# Recognizing a mixed polar and aromatic surface on a rice protein

A surface that mixes charged side chains, exposed backbone and aromatic rings poses a double problem. Its polar groups need new partners when they lose their water, while its nonpolar parts need close packing. Here an antibody Fv faces such a site on the uncharacterized protein Os08g0218700/LOC_Os08g12160 from Oryza sativa subsp. japonica.

Target sequence: AKEEKPVVVLPPAAAPGEAPSADAAAFVRSCCDTALQADRDGSSFCYYHLLPYAAFFEGNQVKVAEVAATILSTNLWVYVDQLRKVQGGAGKGDPNLNACVDDFSVAAGENITREALQSLGRLAAAGNGKRSKEDLENAQKWIKGVEKPYNGGIGKASGCEIGYLFTYSDDLPAQKTLGYTFDTASSLINHIKL

Starting Fv: VH: EVQLVQSGAEVKKPGASVKVSCKASGYTFTDYYIHWVRQAPGQGLEWIGWIHPWGGNTDYNEKFQGRATLTADTSTSTAYLELSSLRSEDTAVYYCARHSTSVFYLYFDYWGQGTLVTVSS VL: DIVMTQSPDSLAVSLGERATINCKSSKSVLMSENLKNYLAWYQQKPGQPPKLLIYQASTRESGVPDRFSGSGSGTDFTLTISSLQAEDVAVYYCQQYNKDPTFGQGTKVEIK

Folding the sequences together gives this model.
């Protein structure tokens, strides 16, 4: 039997040239500043990338985290696609690139990502004081899994050495935003109040 | 405080090799790439390469590939640059520098004091 | 390689006056996805190693005085010292980090 699977999509962004209300923009700023406290560059990235969705949030911090997680998952899928294209072309036979494709493919896993986003959706729908600890823990578990290849380039055991990917920079544009999209989603998820 | 302390000045003849050390303190040595950058007298700065002390992976500016060798000793928190087949144009001050706190951003937040290497016949 | 070109090569400025240093890159160092410019500025005082002043074109490193500011985007960047002090006598370098690091040739700042 043919089964339609849910597609994880971003809510509608603001139209080009359409500004969000001052209250909606202030809410996004507040969420980003709170979650990314002393990381001014990270907080600015958070604000810039979430502002187009400001009308969707309606004062709900969990909706902010849900959109950030969706952006991260999209960025990861794009990055894996870019890595695979390099692997078939300029990076053919590169064992580090092979390890990076493997590590990021696991991080971008469709089923664990869908389950995490569904948990965030349930957290967003719940009222104050009724949010499931289990749903938050599922989202946090997903973020820890995504973290593995991202942390492999600085002082961590991993098959993927991020510094070797710089030689492919022109073919890996998603790489330059990946750290920020991860930090944004991770910080917002970890600041969800039950 | 973060410190990078380099070995003393060297005088070499053309064709010789030199090995410069860079001892790190005040942070976890294996958490950061160490870059090497040189500056010929009266000239600008030229990037040589990096080493990741965890595991010893290295990468080099194409200009130095085959002549420069970067190593690290994690037991002494010391990075090394060895440059072989020296020529007079290799006369420069050689710096080690620590990678910024983000692996994706190749700017350098702390620098060693520099080591003058003079190549003359 | 991305070529970084600074102007002027040297600059003499009276104490308390403004110094302006320009840096041009041969290719854009703006990342459109995050609107960040991958450009750093360093100060090198006589006999000393370079010291990081500014990263991401305009973000001041911790401990750097407010008189130092960076601006610009894409291929054109400026370092401004709003009120030159005696201790600001140095050579200033821009550096891109969008690819393998490359540096400008430097701008020497002196007291007039």
């Amino acid at each position: 039997a043919k089964e339609e699977k849910p597609v994880v999509v971003l809510p509608p962004a603001a139209a080009p040239g359409e500004a969000p209300s001052a209250d909606a923009a202030a809410f996004v700023r507040s969420c980003c500043d709170t979650a990314l406290q002393a990381d001014r560059d990270g907080s600015s990235f958070c604000y810039y990338h979430l502002l187009p969705y400001a009308a969707f949030f309606e004062g709900n911090q969990v909706k902010v985290a849900e959109v950030a997680a969706t952006i991260l998952s999209t960025n990861l899928w794009v990055y894996v696609d870019q890595l695979r294209k390099v692997q078939g072309g300029a990076g053919k036979g590169d064992p580090n690139l092979n390890a990076c494709v493997d590590d990021f493919s696991v991080a971008a896993g469709e089923n664990i990502t869908r389950e995490a986003l569904q948990s965030l959706g349930r957290l967003a729908a719940a009222g104050n004081g009724k949010r499931s600890k289990e749903d938050l823990e599922n989202a946090q578990k997903w973020i820890k899994g995504v973290e593995k290849p991202y942390n492999g380039g600085i002082g961590k055991a991993s098959g993927c050495e991020i510094g070797y990917l710089f030689t492919y920079s022109d073919d890996l544009p998603a790489q330059k935003t990946l750290g920020y999209t991860f930090d944004t989603a991770s910080s917002l998820i970890n600041h969800i109040k039950l | 405080e973060v410190q990078l302390v380099q070995s003393g000045a060297e005088v070499k003849k053309p064709g010789a090799s030199v090995k410069v050390s860079c001892k790190a303190s005040g942070y976890t040595f294996t958490d950061y790439y160490i870059h090497w950058v040189r500056q010929a007298p009266g000239q600008g700065l030229e990037w040589i390469g990096w080493i990741h002390p965890w595991g010893g992976n290295t990468d080099y500016n194409e200009k130095f590939q085959g002549r420069a060798t970067l190593t690290a000793d994690t037991s002494t928190s010391t990075a090394y640059l060895e440059l072989s087949s020296l020529r007079s144009e290799d006369t420069a001050v050689y710096y080690c520098a620590r990678h910024s706190t983000s692996v994706f951003y190749l700017y350098f937040d702390y620098w060693g004091q520099g080591t003058l290497v003079t190549v003359s016949s | 390689d991305i070529v970084m070109t600074q102007s002027p090569d040297s600059l003499a400025v009276s104490l308390g006056e403004r110094a302006t240093i320009n840096c041009k890159s041969s290719k854009s160092v703006l990342m459109s996805e995050n609107l960040k410019n991958y450009l750093a500025w360093y100060q090198q005082k006589p006999g000393q190693p370079p010291k990081l002043l500014i990263y991401q074109a305009s973000t001041r490193e911790s401990g750097v005085p407010d008189r130092f500011s960076g601006s610009g985007s894409g291929t054109d960047f400026t370092l401004t010292i709003s009120s030159l002090q005696a201790e600001d006598v140095a050579v200033y370098y821009c550096q891109q980090y969008n690819k393998d690091p490359t540096f400008g040739q430097g701008t020497k700042v002196e007291i007039k």

Every structure and binding outcome described here is computed rather than measured. Numbering is sequential along each chain, and heavy-chain and light-chain residues belong to the binder. Each variant is compared with the parent sequence, the best design up to that point.

## Around target Gln175 and Lys176

The light-chain mutation Y38Q replaces a tyrosine that lies against target Lys176 and hydrogen-bonds to its backbone. For this variant, predicted binding persists essentially unchanged. The pose shifts, and glutamine still touches Lys176 but bonds to target Tyr180. Contacts gained and lost elsewhere may balance out, and the parent sequence stays.

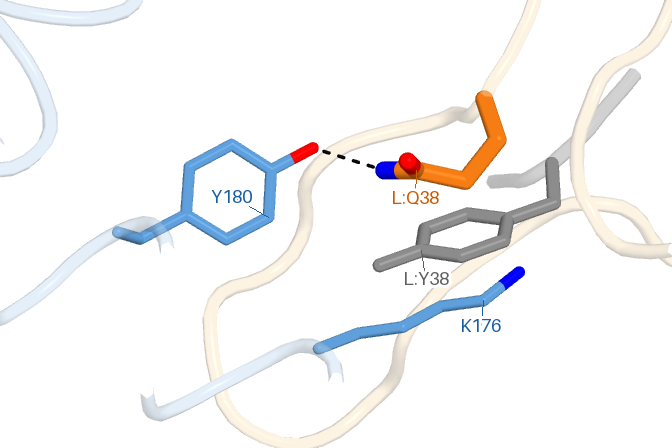
Light-chain Y38Q beside target Lys176 and Tyr180, with the old side chain gray, the new one orange and target residues blue. Dashes in these pictures mark polar contacts in a single prediction; a bond that most other predictions lack is treated as absent in the text.

Heavy-chain D31M/F104L changes an aspartate with no steady contact and a phenylalanine that rests on target Tyr150, Ile162 and Gln175. With this pair, the binder is predicted to grip the target far worse. No reliable pose emerges. Reduced aromatic packing may contribute, but the two mutations cannot be separated.

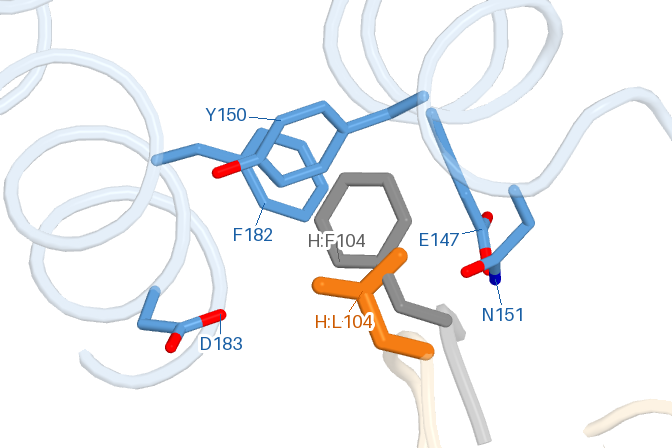
Heavy-chain F104L near target Tyr150, Asn151 and Phe182, with the parent overlaid on the variant's pose.

## Target Glu161 and the surrounding contacts

Heavy-chain H52Y with light-chain Q56H alters two hydrogen-bonding residues, the histidine paired with target Glu161 and the glutamine with target Tyr180. Relative to the parent sequence, the modelled interaction becomes much weaker. The binder's placement is uncertain, so crowding by the larger tyrosine is only one possible cause.

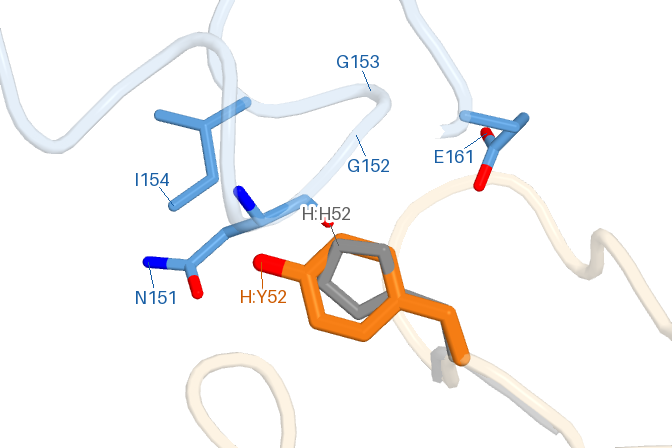
Heavy-chain H52Y near target Ile154 and Glu161, with the parent overlaid on the variant's pose.

Heavy-chain G55S/F104W changes a glycine with no regular partner and the phenylalanine on target Tyr150, Ile162 and Gln175. For this variant, predicted binding improves. Serine hydrogen-bonds to target Glu161, while tryptophan keeps the old contacts and also reaches target Phe104, Phe166 and Leu178. An extra donor to the carboxylate and a broader nonpolar surface could each help. Both mutations enter the parent sequence.

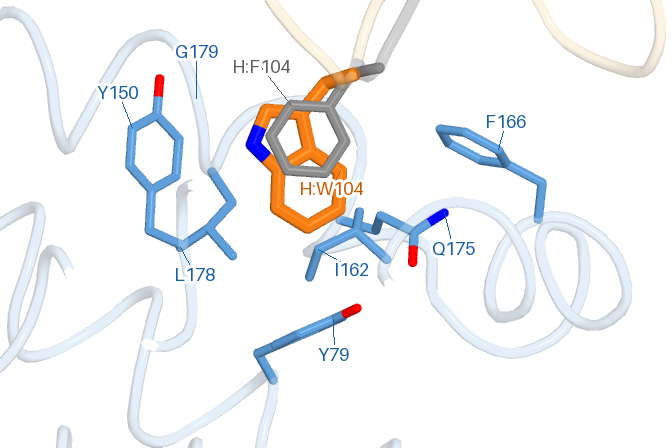
Heavy-chain F104W among target Tyr150, Ile162, Phe166, Gln175 and Leu178.

Heavy-chain S55I replaces the serine that now bonds to target Glu161. With S55I, the binder is expected to grip far worse, and it finds no dependable pose. Isoleucine has no hydroxyl, and its branched bulk probably fits poorly where both glycine and serine are accommodated.

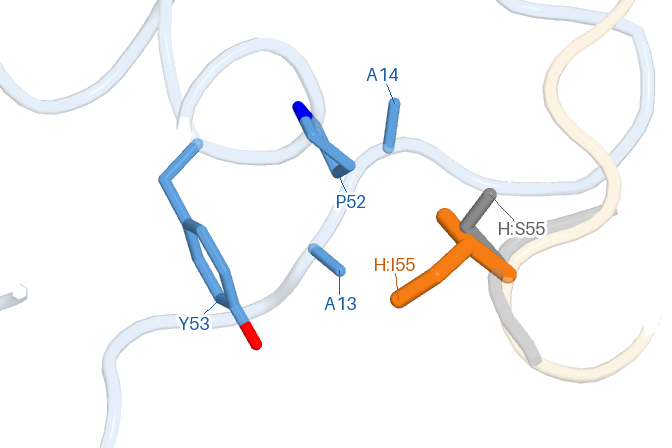
Heavy-chain S55I near target Ala13, Ala14, Pro52 and Tyr53, with the parent overlaid on the variant's pose.

Heavy-chain S55G/N57Y changes two partners of target Glu161, of which the asparagine also touches target Tyr164. Relative to the parent sequence, the computed interaction is much weaker, and its geometry is unresolved. Because the starting design docks with glycine at this position, suspicion falls on the bulky tyrosine, although it is not tested alone.

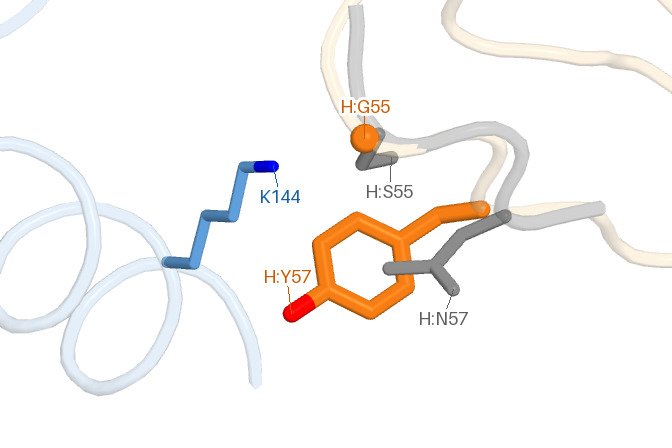
Heavy-chain S55G/N57Y and target Lys144, with the parent overlaid on the variant's pose.

Heavy-chain S55G with light-chain K99T replaces the serine bonded to target Glu161 and a lysine salt-bridged to target Asp170. For this variant, predicted binding deteriorates sharply. The complex has no trustworthy arrangement, perhaps because two target carboxylates lose a partner at once.

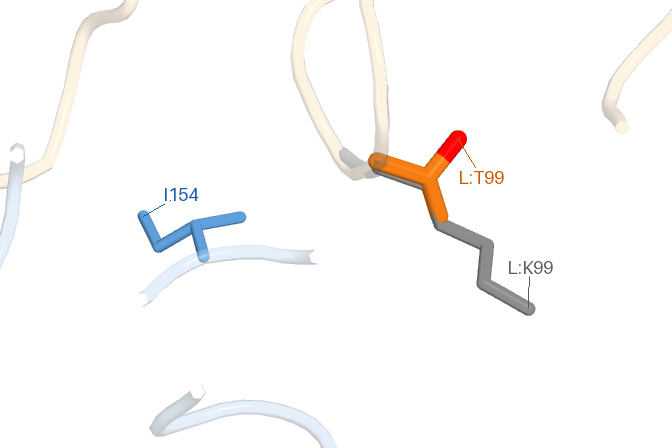
Light-chain K99T and target Ile154, with the parent overlaid on the variant's pose.

Heavy-chain H52V with light-chain Y38W exchanges the histidine at target Glu161 and the tyrosine at target Lys176. With these mutations, the modelled grip is far worse. No clear pose is available to explain it, but valine cannot hydrogen-bond through its side chain, and tryptophan may be too large.

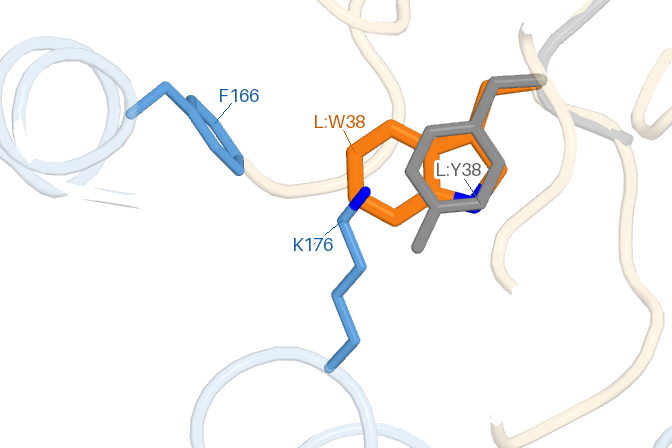
Light-chain Y38W near target Phe166 and Lys176, with the parent overlaid on the variant's pose.

Heavy-chain H52N with light-chain Q56V replaces the same histidine and a glutamine that touches target Asp41 and bonds to target Tyr180. Relative to the parent sequence, the predicted interaction becomes stronger. Asparagine retains the bond to target Glu161, meets target Ile154 and bonds to its backbone, whereas valine only grazes the glutamine's partners. The compact amide is a plausible source of the gain, though its effect is not isolated. Both mutations are carried forward.

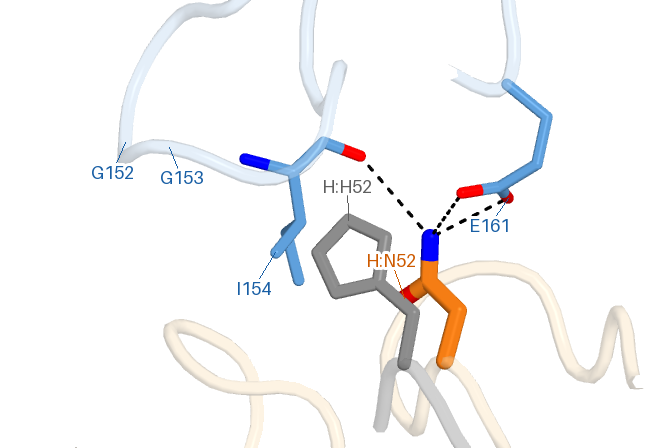
Heavy-chain H52N beside target Gly152, Gly153, Ile154 and Glu161.

## The surface at target Gly163

Heavy-chain W50H replaces an indole lying across target Glu161, Gly163 and Tyr164. For the W50H variant, computed binding deteriorates greatly, and the binder cannot be placed with confidence. Glycine leaves the target backbone open to a broad, flat ring, which the smaller, more polar imidazole probably cannot replace.

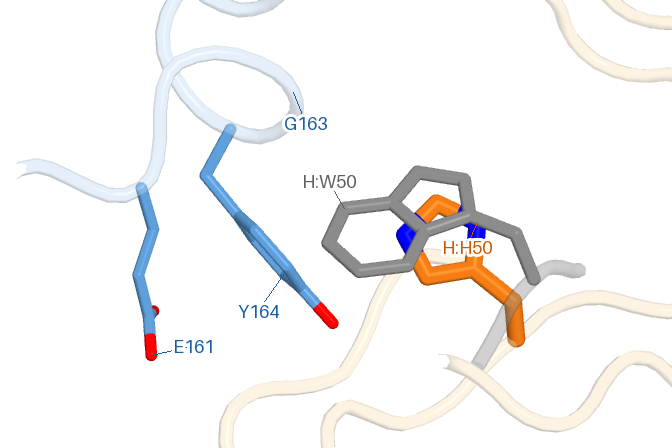
Heavy-chain W50H beside target Glu161, Gly163 and Tyr164.

Light-chain D100W changes an aspartate that has no consistent contact with the target. With D100W, the binder is predicted to grip better. Tryptophan settles against target Gly163 and Phe166, probably burying surface that the short, charged aspartate leaves uncovered. Elsewhere, light-chain Asn34 gains a hydrogen bond to target Thr177, and light-chain Lys36 meets target Phe45. The mutation joins the parent sequence.

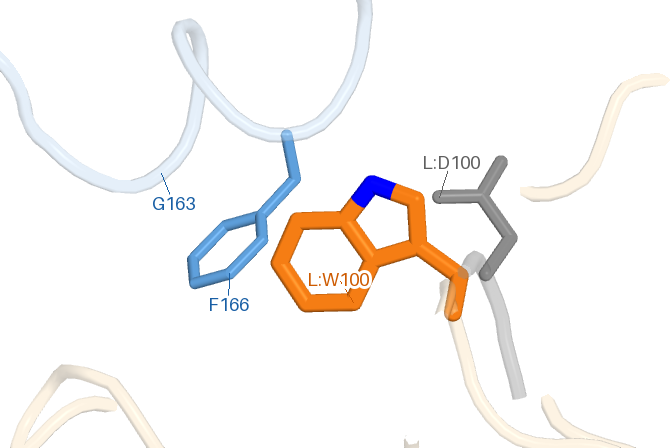
Light-chain D100W beside target Gly163 and Phe166.

## The target loops at Pro173 and Ile154

Heavy-chain W104L with light-chain M31Y replaces the tryptophan among target Phe104, Tyr150, Ile162, Gln175 and Leu178, and a methionine on target Lys176. Relative to the parent sequence, the modelled interaction is neither clearly stronger nor weaker. Leucine keeps only Gln175 and Leu178, while tyrosine touches target Pro173 and Lys176 and bonds to the proline's backbone. These contacts, together with new heavy-chain bonds to the backbone around target Ile154, may offset the lost packing. Neither mutation is kept.

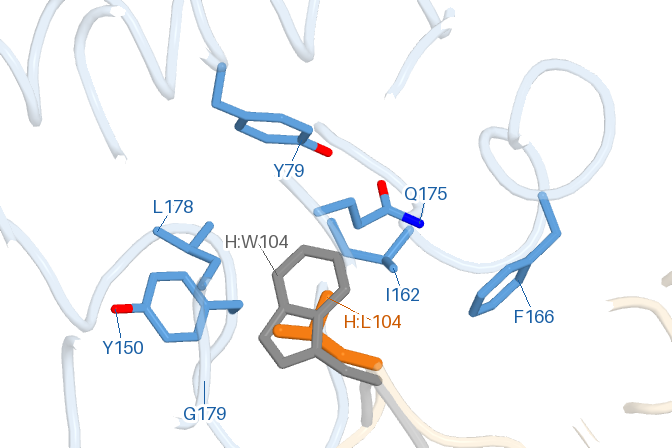
Heavy-chain W104L among target Tyr150, Ile162, Gln175 and Leu178.

Heavy-chain Y33L comes with light-chain E33L. The tyrosine touches target Ile154 and hydrogen-bonds to target Glu161 and the Gly163 backbone, while the glutamate only brushes target His49, Pro173 and Thr177. For this variant, predicted binding deteriorates. The heavy-chain leucine retains only Ile154, and the light-chain leucine rests on Pro173. Losing the tyrosine's hydrogen bonds is a likely cost, although the second mutation and rearranged contacts elsewhere may contribute.

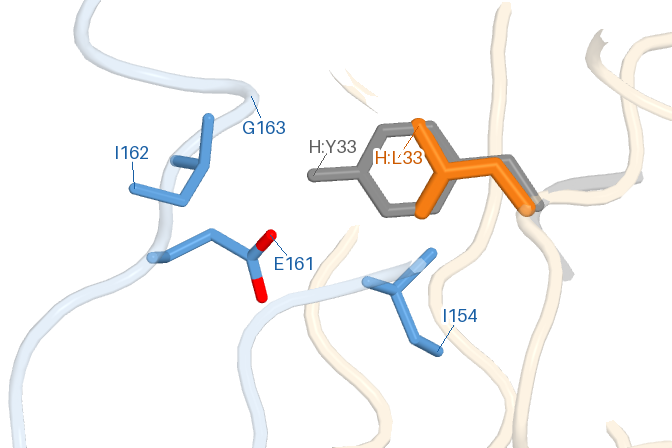
Heavy-chain Y33L beside target Ile154, Glu161, Ile162 and Gly163.

Heavy-chain W54Q replaces a tryptophan lying against target Lys156. With W54Q, the binder is expected to grip worse. Glutamine contacts target Ile154 and Gly155 instead, and heavy-chain Tyr105 loses its bond to the backbone of target Lys176. An indole probably covers the lysine's long side chain better than a flexible amide can.

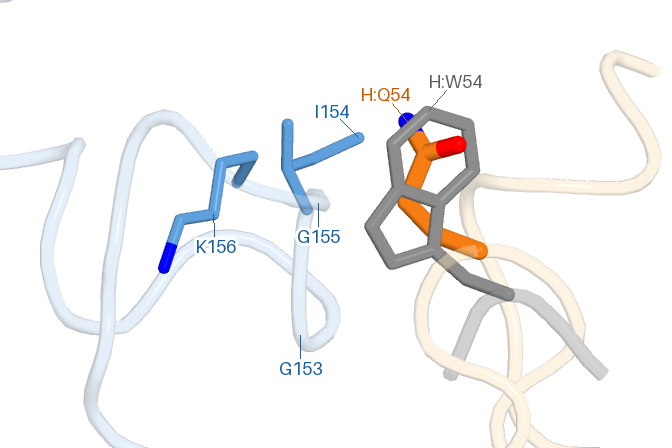
Heavy-chain W54Q beside target Gly153, Ile154, Gly155 and Lys156.

## The whole interface

The best design carries heavy-chain H52N/G55S/F104W and light-chain Q56V/D100W. It is predicted to bind far better than the starting Fv, and its interface is modelled with confidence.

Final Fv: VH: EVQLVQSGAEVKKPGASVKVSCKASGYTFTDYYIHWVRQAPGQGLEWIGWINPWSGNTDYNEKFQGRATLTADTSTSTAYLELSSLRSEDTAVYYCARHSTSVWYLYFDYWGQGTLVTVSS VL: DIVMTQSPDSLAVSLGERATINCKSSKSVLMSENLKNYLAWYQQKPGQPPKLLIYVASTRESGVPDRFSGSGSGTDFTLTISSLQAEDVAVYYCQQYNKWPTFGQGTKVEIK

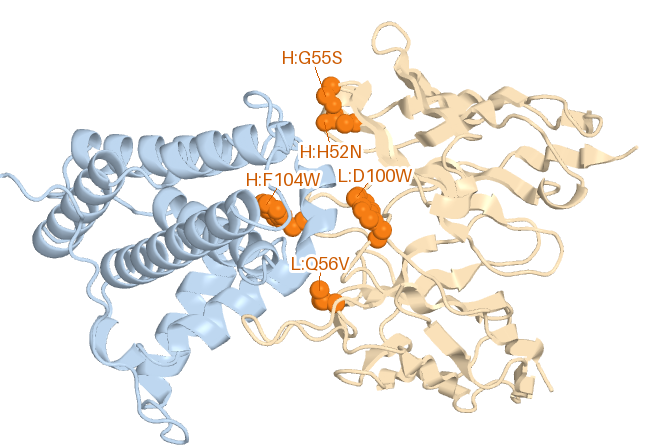
The final complex, with the target pale blue, the binder pale orange and side chains that differ from the start as orange spheres.

The predictions favor surrounding target Glu161 with hydrogen-bond donors: heavy-chain Tyr33 and the compact Asn52, Ser55 and Asn57. They also favor broad aromatic rings nearby, with heavy-chain Trp50 and light-chain Trp100 at target Gly163 and heavy-chain Trp54 against target Lys156. Heavy-chain position 104 suits a nonpolar side chain, and tryptophan there reaches the most target surface, although leucine does about as well when paired with light-chain Tyr31. The salt bridge from light-chain Lys99 to target Asp170 appears worth keeping, while light-chain position 38 accepts tyrosine or glutamine.

The predictions argue most directly against branched bulk at heavy-chain position 55 and against smaller, polar replacements for heavy-chain Trp50 and Trp54. Paired mutations also suggest avoiding large or nonpolar substitutes for the other donors to target Glu161.